Designing a minibinder against the ribonuclease VapC

The target was VapC from Sphingobacteriaceae, a ribonuclease from a family known for its role in bacterial toxin-antitoxin systems. The site took in its N-terminus and neighbouring loops, strands and helices, where hydrophobic side chains lay among polar and charged groups.

Target sequence: MNIILVDTSVWVNFFKGNSTRSSLHLKQSLSNTLVATCPTIVQEVLQGVRLDQDFAKIKSMFDETMQLREDQYQLSIESAILYRKLRSVGVTIRKPNDCLIATYAIKNNLAVLHDDKDFDFIAANSELRIVKP

Starting binder, 73 residues: MFPAVSPADDRWLVSAVRIFDPDELERYLRLREEAQKSPEARFRFVRRAVILLYRFGFTDAAFALADRYERSQ

Structure prediction before any mutation:
């Protein structure tokens, strides 16, 4: 069973019905791929939901994902190290949470499916792997 | 059934669900029963087993089950 970490950017496009290569890949993969999530992604997706009935549906959908767990304090340190490494080679990540999400993926040896170019810059300068739809 | 769900593994998984998440036991057993009926039902059962193994802290077993399922496809 293939396991992939799906970034917030893909979830947002998927729920809005915006057809990107990644959101179509997610749609086509739901019957044969185990989707992983992390606390950061769950918070980012759910906080953007306006209707209570949609919130309940999306929250229950995350029960069908592998909900990644890490030592949060240690993970925060590792994410900061990644951010500093990227900056030292001239890469400034616009959303600090992308380094945190990347660290979840690296520690669990999972590729990330994304609609956010910053993950491509992270992957070029780290152990992060990207799903290429 | 593929090797990832041996009779011995099945027994301890049922026991683990009963102990760690008894509210999930009825759903788990239903998915297990349905798994023989179609490839889609088998995917849903194995997906749930991997999720529960990971949730209970059996991380190596969860990834091993996912890998065995993938190899059987």
């Amino acid at each position: 069973m293939n396991i992939i970490l799906v970034d917030t950017s893909v979830w947002v496009n998927f729920f809005k019905g915006n057809s990107t290569r990644s959101s179509l890949h997610l749609k086509q993969s739901l019957s044969n791929t185990l989707v992983a999530t992390c606390p950061t992604i769950v918070q980012e997706v759910l906080q953007g939901v306006r209707l209570d009935q949609d919130f309940a549906k999306i929250k229950s959908m995350f029960d069908e994902t592998m909900q990644l767990r890490e030592d949060q304090y240690q993970l925060s340190i590792e994410s900061a190290i990644l951010y500093r490494k990227l900056r030292s080679v001239g890469v400034t990540i616009r959303k600090p949470n992308d380094c945190l999400i990347a660290t979840y993926a690296i520690k669990n040896n999972l590729a990330v499916l994304h609609d956010d170019k910053d993950f491509d810059f992270i992957a070029a300068n780290s152990e992060l792997r990207i799903v290429k739809p | 059934m593929f090797p990832a769900v041996s009779p011995a593994d099945d027994r301890w998984l049922v026991s683990a669900v009963r102990i760690f998440d008894p509210d999930e036991l009825e759903r788990y057993l239903r998915l297990r029963e349905e798994a023989q009926k179609s490839p889609e039902a088998r995917f849903r059962f194995v997906r749930r087993a991997v999720i529960l193994l990971y949730r209970f802290g059996f991380t190596d077993a969860a990834f091993a089950l996912a890998d065995r399922y993938e190899r059987s496809q």

All structures and binding effects described here were computed rather than measured, and they may be mistaken. Each round edited the template, meaning the best design up to that point.

At the start, the binder worked mostly through helices 3 and 4. From helix 3, Phe43, Val46, Arg47, Val50, Ile51 and Tyr54 covered a surface that included the target's Met1, Leu34, Thr65 and Met66. From helix 4, Phe63, Ala66, Tyr69 and Glu70 gathered around the target's N-terminal residues. The binder's Arg27, Arg47 and Arg48 formed salt bridges with target Glu64.

In round 1, R55Q in helix 3 was predicted to impair binding. Arginine and glutamine both hydrogen-bonded to target Arg69 through their own backbone, so the contacts did not explain the difference, although the lost positive charge may have mattered. The template kept Arg55.

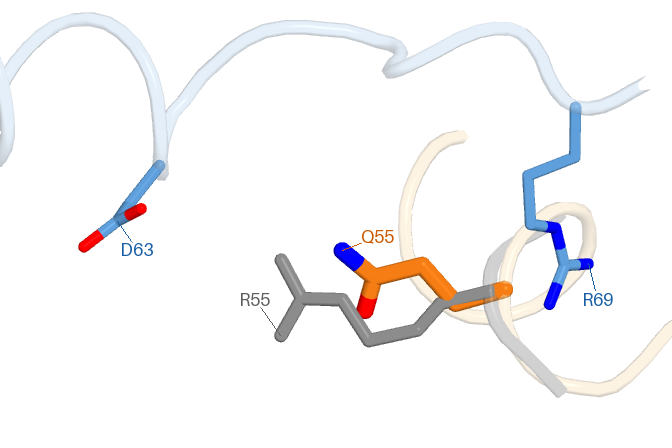
R55Q beside target Asp63 and Arg69, with the old side chain in gray, the new one in orange and target residues in blue. Here and below, any dashes link polar atoms that lie close in one sampled model; the text counts only contacts that most of the models share.

Round 2 tried F63Y in helix 4, and predicted binding stayed about the same. Either ring rested on target Ile3 and Met66, and the tyrosine hydroxyl added a hydrogen bond to target Asn108. Such a bond often just replaces one to water, which could explain the lack of gain. Phe63 stayed.

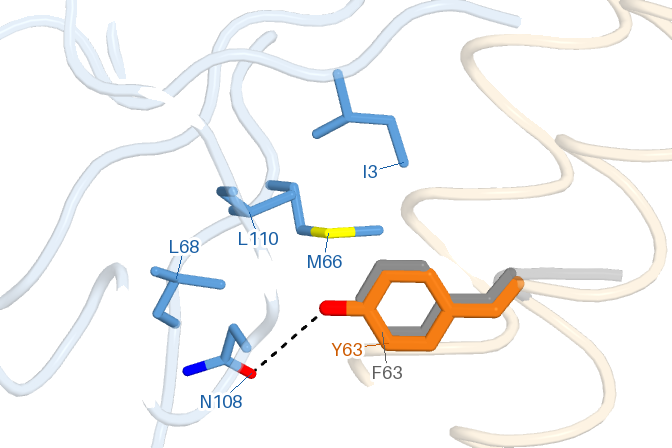
F63Y among target Ile3, Met66, Leu68, Asn108 and Leu110.

F20G, in round 3, was predicted to boost binding greatly. Neither residue at this loop position had a lasting contact with the target, but the interface changed elsewhere. The binder's own Met1 settled against target Trp11, Phe14 and Leu30, while Arg27 and Arg47 gave up their salt bridges to target Glu64 and Arg48 lost its hydrogen bond to the backbone of target Asp63. Glycine permits backbone shapes that other residues resist, so it may have let the binder's N-terminus reach that hydrophobic patch. This design became the template.

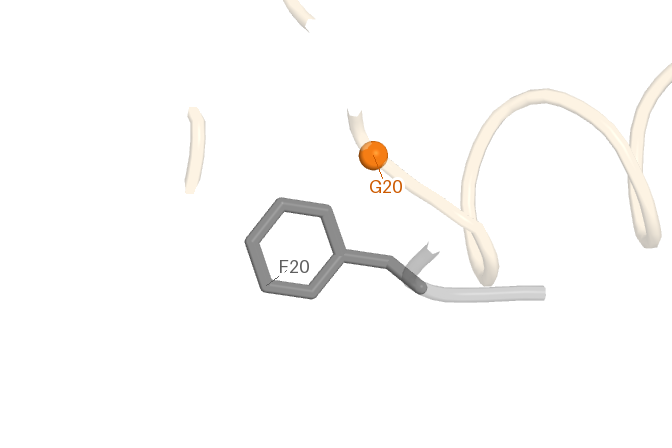
F20G, with the old binder laid onto the new pose and no target residue near enough to draw.

In round 4, T59E made no appreciable difference to predicted binding. Thr59 in helix 4 had no steady partner, whereas glutamate formed a salt bridge with target Arg69. The cost of partly stripping water from both charges may have cancelled the attraction. The edit was dropped.

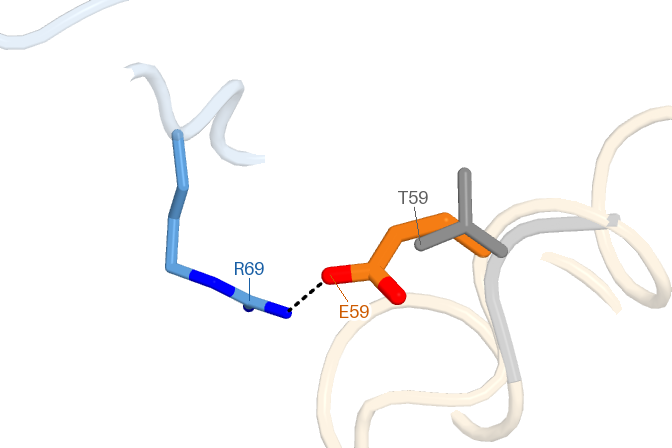
T59E with target Arg69.

Predicted binding was essentially unchanged by D67L in round 5. Aspartate and leucine alike only grazed target Met1 from helix 4, so the added hydrophobic surface probably had little to lie against. The template stood.

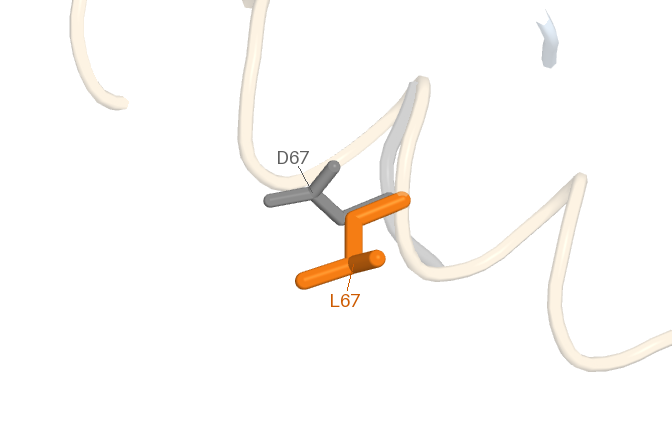
D67L, with no target residue close enough to show.

Round 6 paired D23A with E34A and left predicted binding about level. Both helix 2 positions were out of regular contact with the target before and after. Binder Phe63 picked up a contact with target Asn108, to no evident benefit, and neither edit was kept.

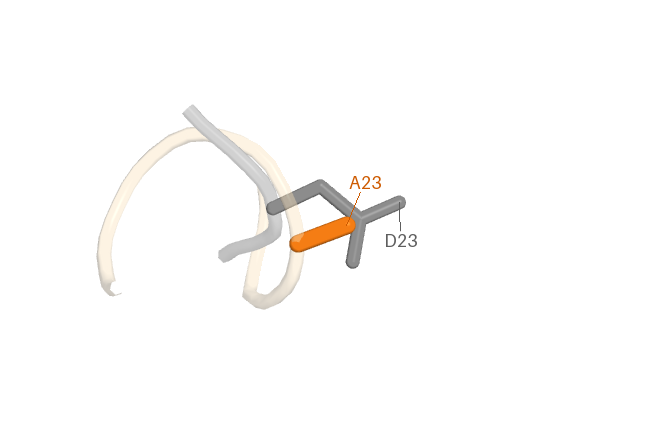
D23A, with no target residue in drawing range.

Round 7 combined V50I and F58R, which together were predicted to improve binding. In helix 3, Val50 had touched target Leu34, and isoleucine, longer by one carbon, reached target Met1 as well. Loop position 58 held no stable target contact as either residue. Fuller hydrophobic packing was a plausible cause, but the edits were never tested apart. Both entered the template.

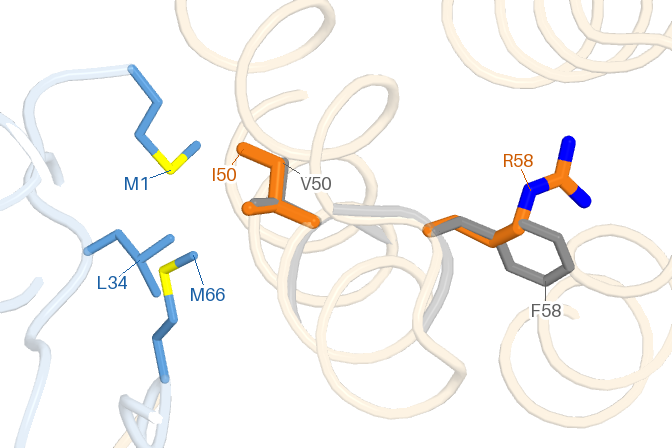
V50I and F58R with target Met1, Leu34 and Met66.

Y28A and F63Y, in round 8, had little net effect on predicted binding. Position 28 in helix 2 did not engage the target in either form. Tyr63 again kept the ring contacts with target Ile3 and Met66 and bonded to Asn108, while binder Ala66 lost touch with target Ile3. The template was unchanged.

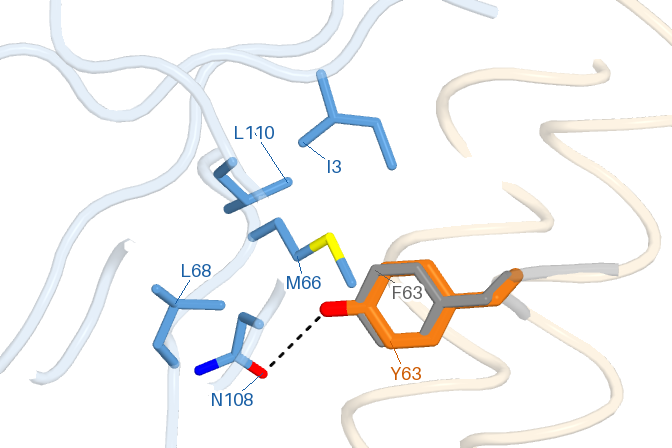
F63Y with target Ile3, Met66, Leu68, Asn108 and Leu110.

In round 9, F2L with R55G was predicted to diminish binding sharply. In the template, Phe2 of the N-terminal loop nestled among target Leu30, Val35, Met61, Glu64 and Thr65, and Arg55 hydrogen-bonded to target Arg69 and the backbone of Asp63. The variant could not be placed reliably on the target, so its contacts were unknown. Leucine may have underfilled the pocket, and glycine may have loosened helix 3, but the blame could not be divided. Both edits were discarded.

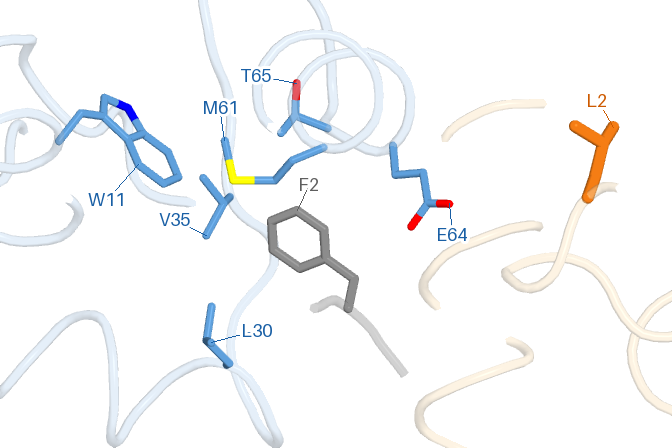
F2L, with the variant laid onto the earlier design's pose beside target Trp11, Leu30, Val35, Met61, Glu64 and Thr65.

E26A, in round 10, was predicted to leave binding much as it was. Neither glutamate nor alanine at this helix 2 position made a persistent target contact, and Glu26 was retained.

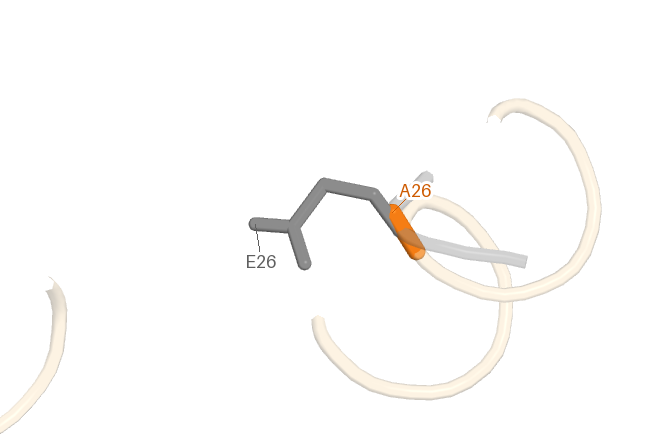
E26A, with no target residue near enough to appear.

Round 11 tested I51F, which was predicted to impair binding severely. Ile51 in helix 3 had fitted against target Leu34, Thr65 and Met66, whereas phenylalanine met only Glu64 and Thr65. Binder Phe2 also lost target Met61, and Arg47 lost its hydrogen bond to the backbone of target Glu64. The ring seemed to be a poor shape for this spot, disturbing its neighbours too. Ile51 remained.

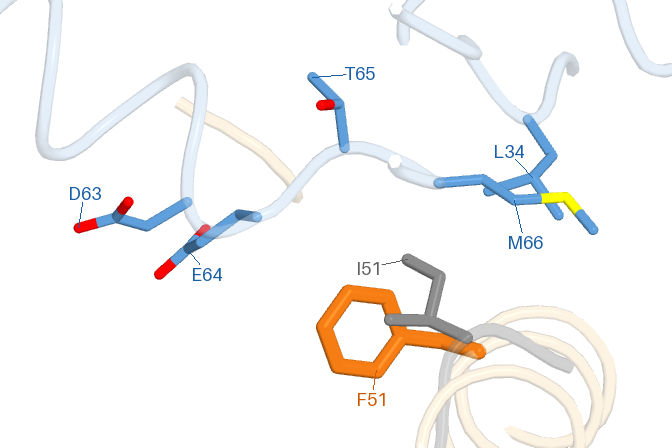
I51F with target Leu34, Asp63, Glu64, Thr65 and Met66.

M1V and R47K, the edits of round 12, were predicted to diminish binding. The binder's Met1 had spanned target Phe14, Leu30 and Met61, but the shorter valine reached only Met61. Lys47 still touched target Met1 and added Leu34, yet lacked arginine's bond to the Glu64 backbone. Binder Ile51 and Ala66 also parted from target Met66 and Ile3, respectively. Either edit could have been responsible, and neither was adopted.

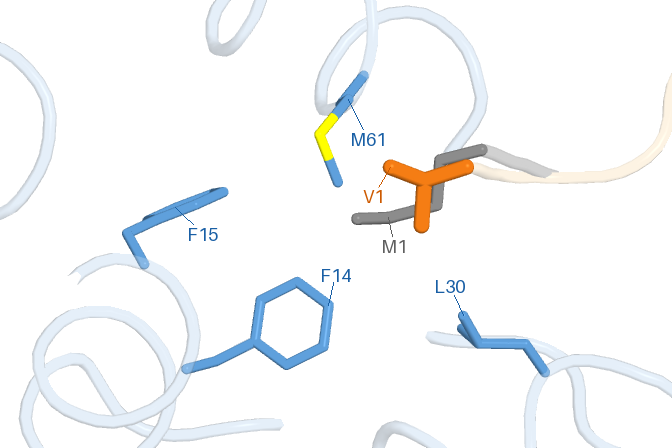
M1V with target Phe14, Phe15, Leu30 and Met61.

For Y54Q with Y69R in round 13, the prediction was impaired binding. Tyr54 had lain across target Met66 and Leu68 and hydrogen-bonded with Arg69. Glutamine instead touched target Gln67 and bonded to the backbone there and at Thr65. At binder position 69, ring packing on target Met1 gave way to a hydrogen bond between backbones. Binder Pro3, Phe43 and Ile51 found new contacts, but Arg47 and Ile50 left target Met1, and Ile51 left Leu34. Polar bonds apparently failed to repay the lost packing, and the pair was set aside.

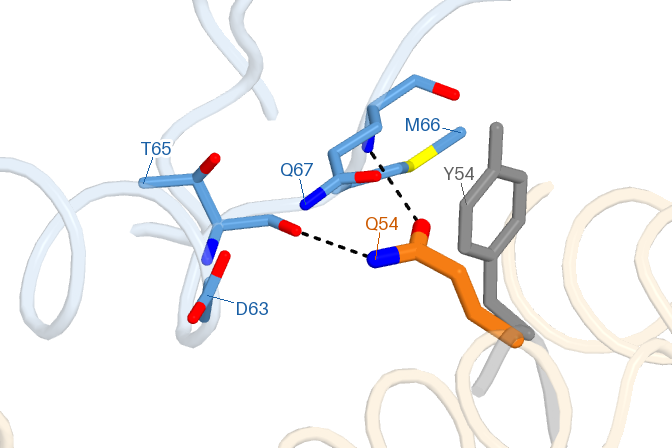
Y54Q near target Asp63, Thr65, Met66 and Gln67, with the old binder laid onto the new pose.

In round 14, I51Y was predicted to diminish binding greatly. Tyrosine kept isoleucine's partners, added target Glu64 and hydrogen-bonded to the backbone of target Val35. Elsewhere, binder Glu70 gained a bond to the backbone of target Met1, but Val46 and Arg47 came away from that methionine and Arg47 lost its bond to Glu64. As with phenylalanine, a bulky ring may have been accommodated at its neighbours' expense. The template kept isoleucine.

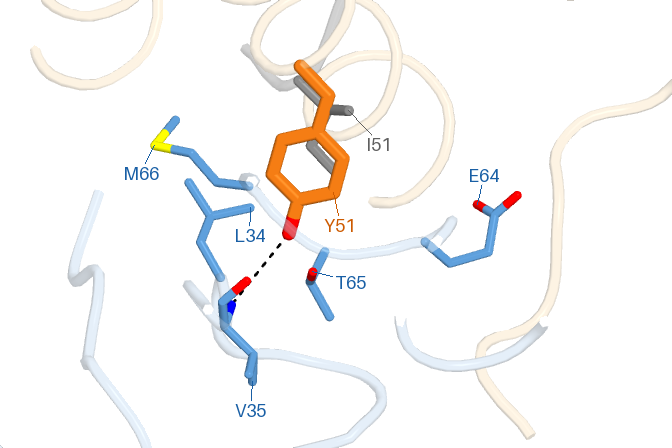
I51Y with target Leu34, Val35, Glu64, Thr65 and Met66.

F2W, in round 15, was predicted to be roughly neutral for binding. Tryptophan touched the same target residues as phenylalanine and added a hydrogen bond to the backbone of target Met61. The pocket seemed to accept a larger aromatic without rewarding it, and Phe2 stayed.

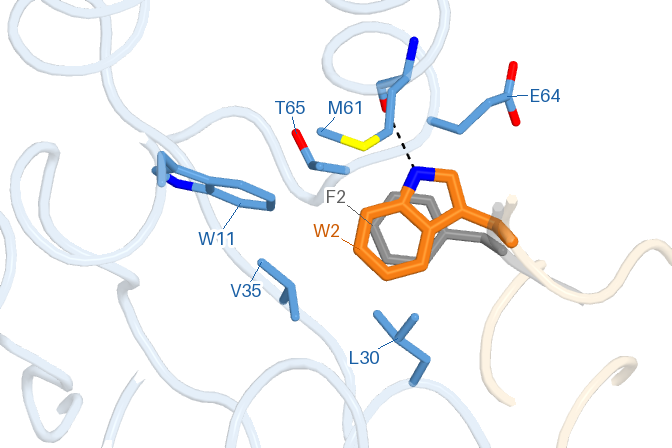
F2W among target Trp11, Leu30, Val35, Met61, Glu64 and Thr65.

Round 16 made the edit Y69Q, and a large drop in binding was predicted. Both side chains touched target Met1 from helix 4, so the contacts alone gave no explanation. An aromatic face may simply suit methionine better than a polar amide does. Tyr69 was retained.

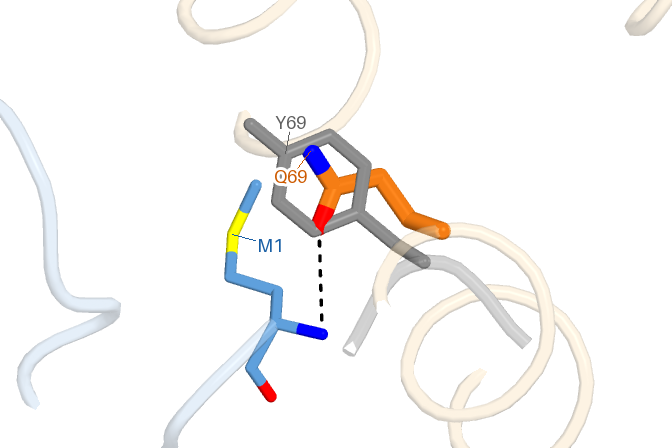
Y69Q with target Met1.

In round 17, I51N and Y54A together were predicted to impair binding heavily. Asn51 still touched target Thr65 but traded its packing on Leu34 and Met66 for hydrogen bonds to the backbone of Glu64 and Met66. Ala54 kept only target Met66. Binder Phe63 gained target Asn108 and Leu110, while Phe43, Arg47 and Glu70 each lost an interaction. The likely cost was hydrophobic surface removed from the middle of the interface, though neither edit was isolated. Neither was carried forward.

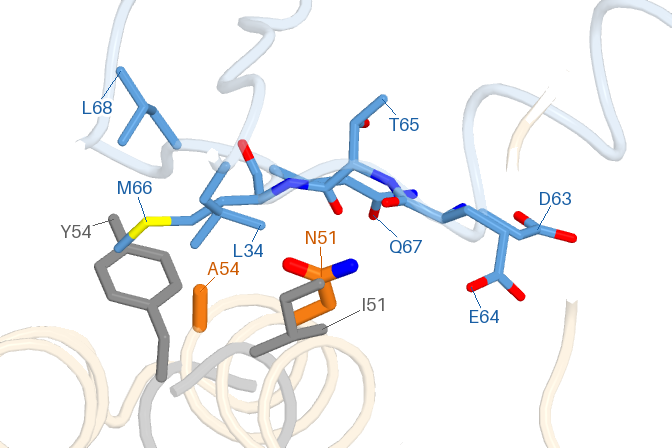
I51N and Y54A with target Leu34 and the stretch from Asp63 to Leu68.

The best design overall was the template from round 7, carrying F20G, V50I and F58R. It was predicted to bind far better than the starting binder, and its interface was modelled with confidence.

Final sequence: MFPAVSPADDRWLVSAVRIGDPDELERYLRLREEAQKSPEARFRFVRRAIILLYRFGRTDAAFALADRYERSQ

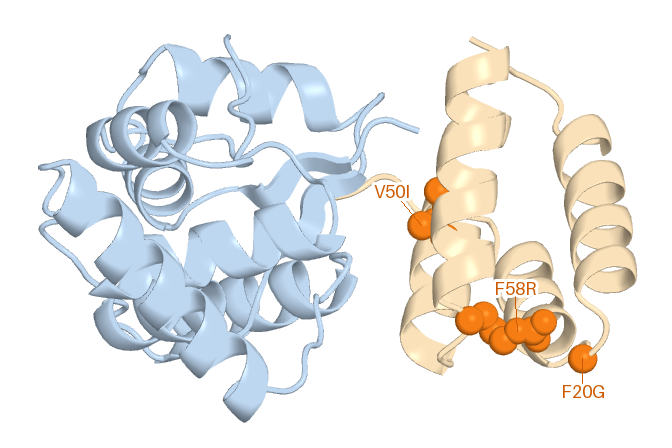
The whole final complex, with the target in pale blue, the binder in pale orange and side chains that differ from the start as orange spheres.

The predictions favored a binder that covered this site with well-fitted hydrophobic side chains. At the binder's N-terminus, that meant a long Met1 against target Phe14, Leu30 and Met61, and an aromatic residue at position 2, with Gly20 apparently helping from outside the interface. In helix 3, it meant branched aliphatic Ile50 and Ile51 over target Leu34, Tyr54 over Met66 and Leu68, and arginines at 47 and 55 bonding to the target's backbone. Binder Phe43, Val46, Ala66, Glu70 and the ring of Tyr69 surrounded target Met1, while either phenylalanine or tyrosine served at 63.

The predictions disfavored aromatic rings at 51, glutamine at 55 or 69, and paired edits that shortened the packing residues or made them polar. Extra hydrogen bonds, the added salt bridge and alanine edits in helix 2 brought no clear predicted gain.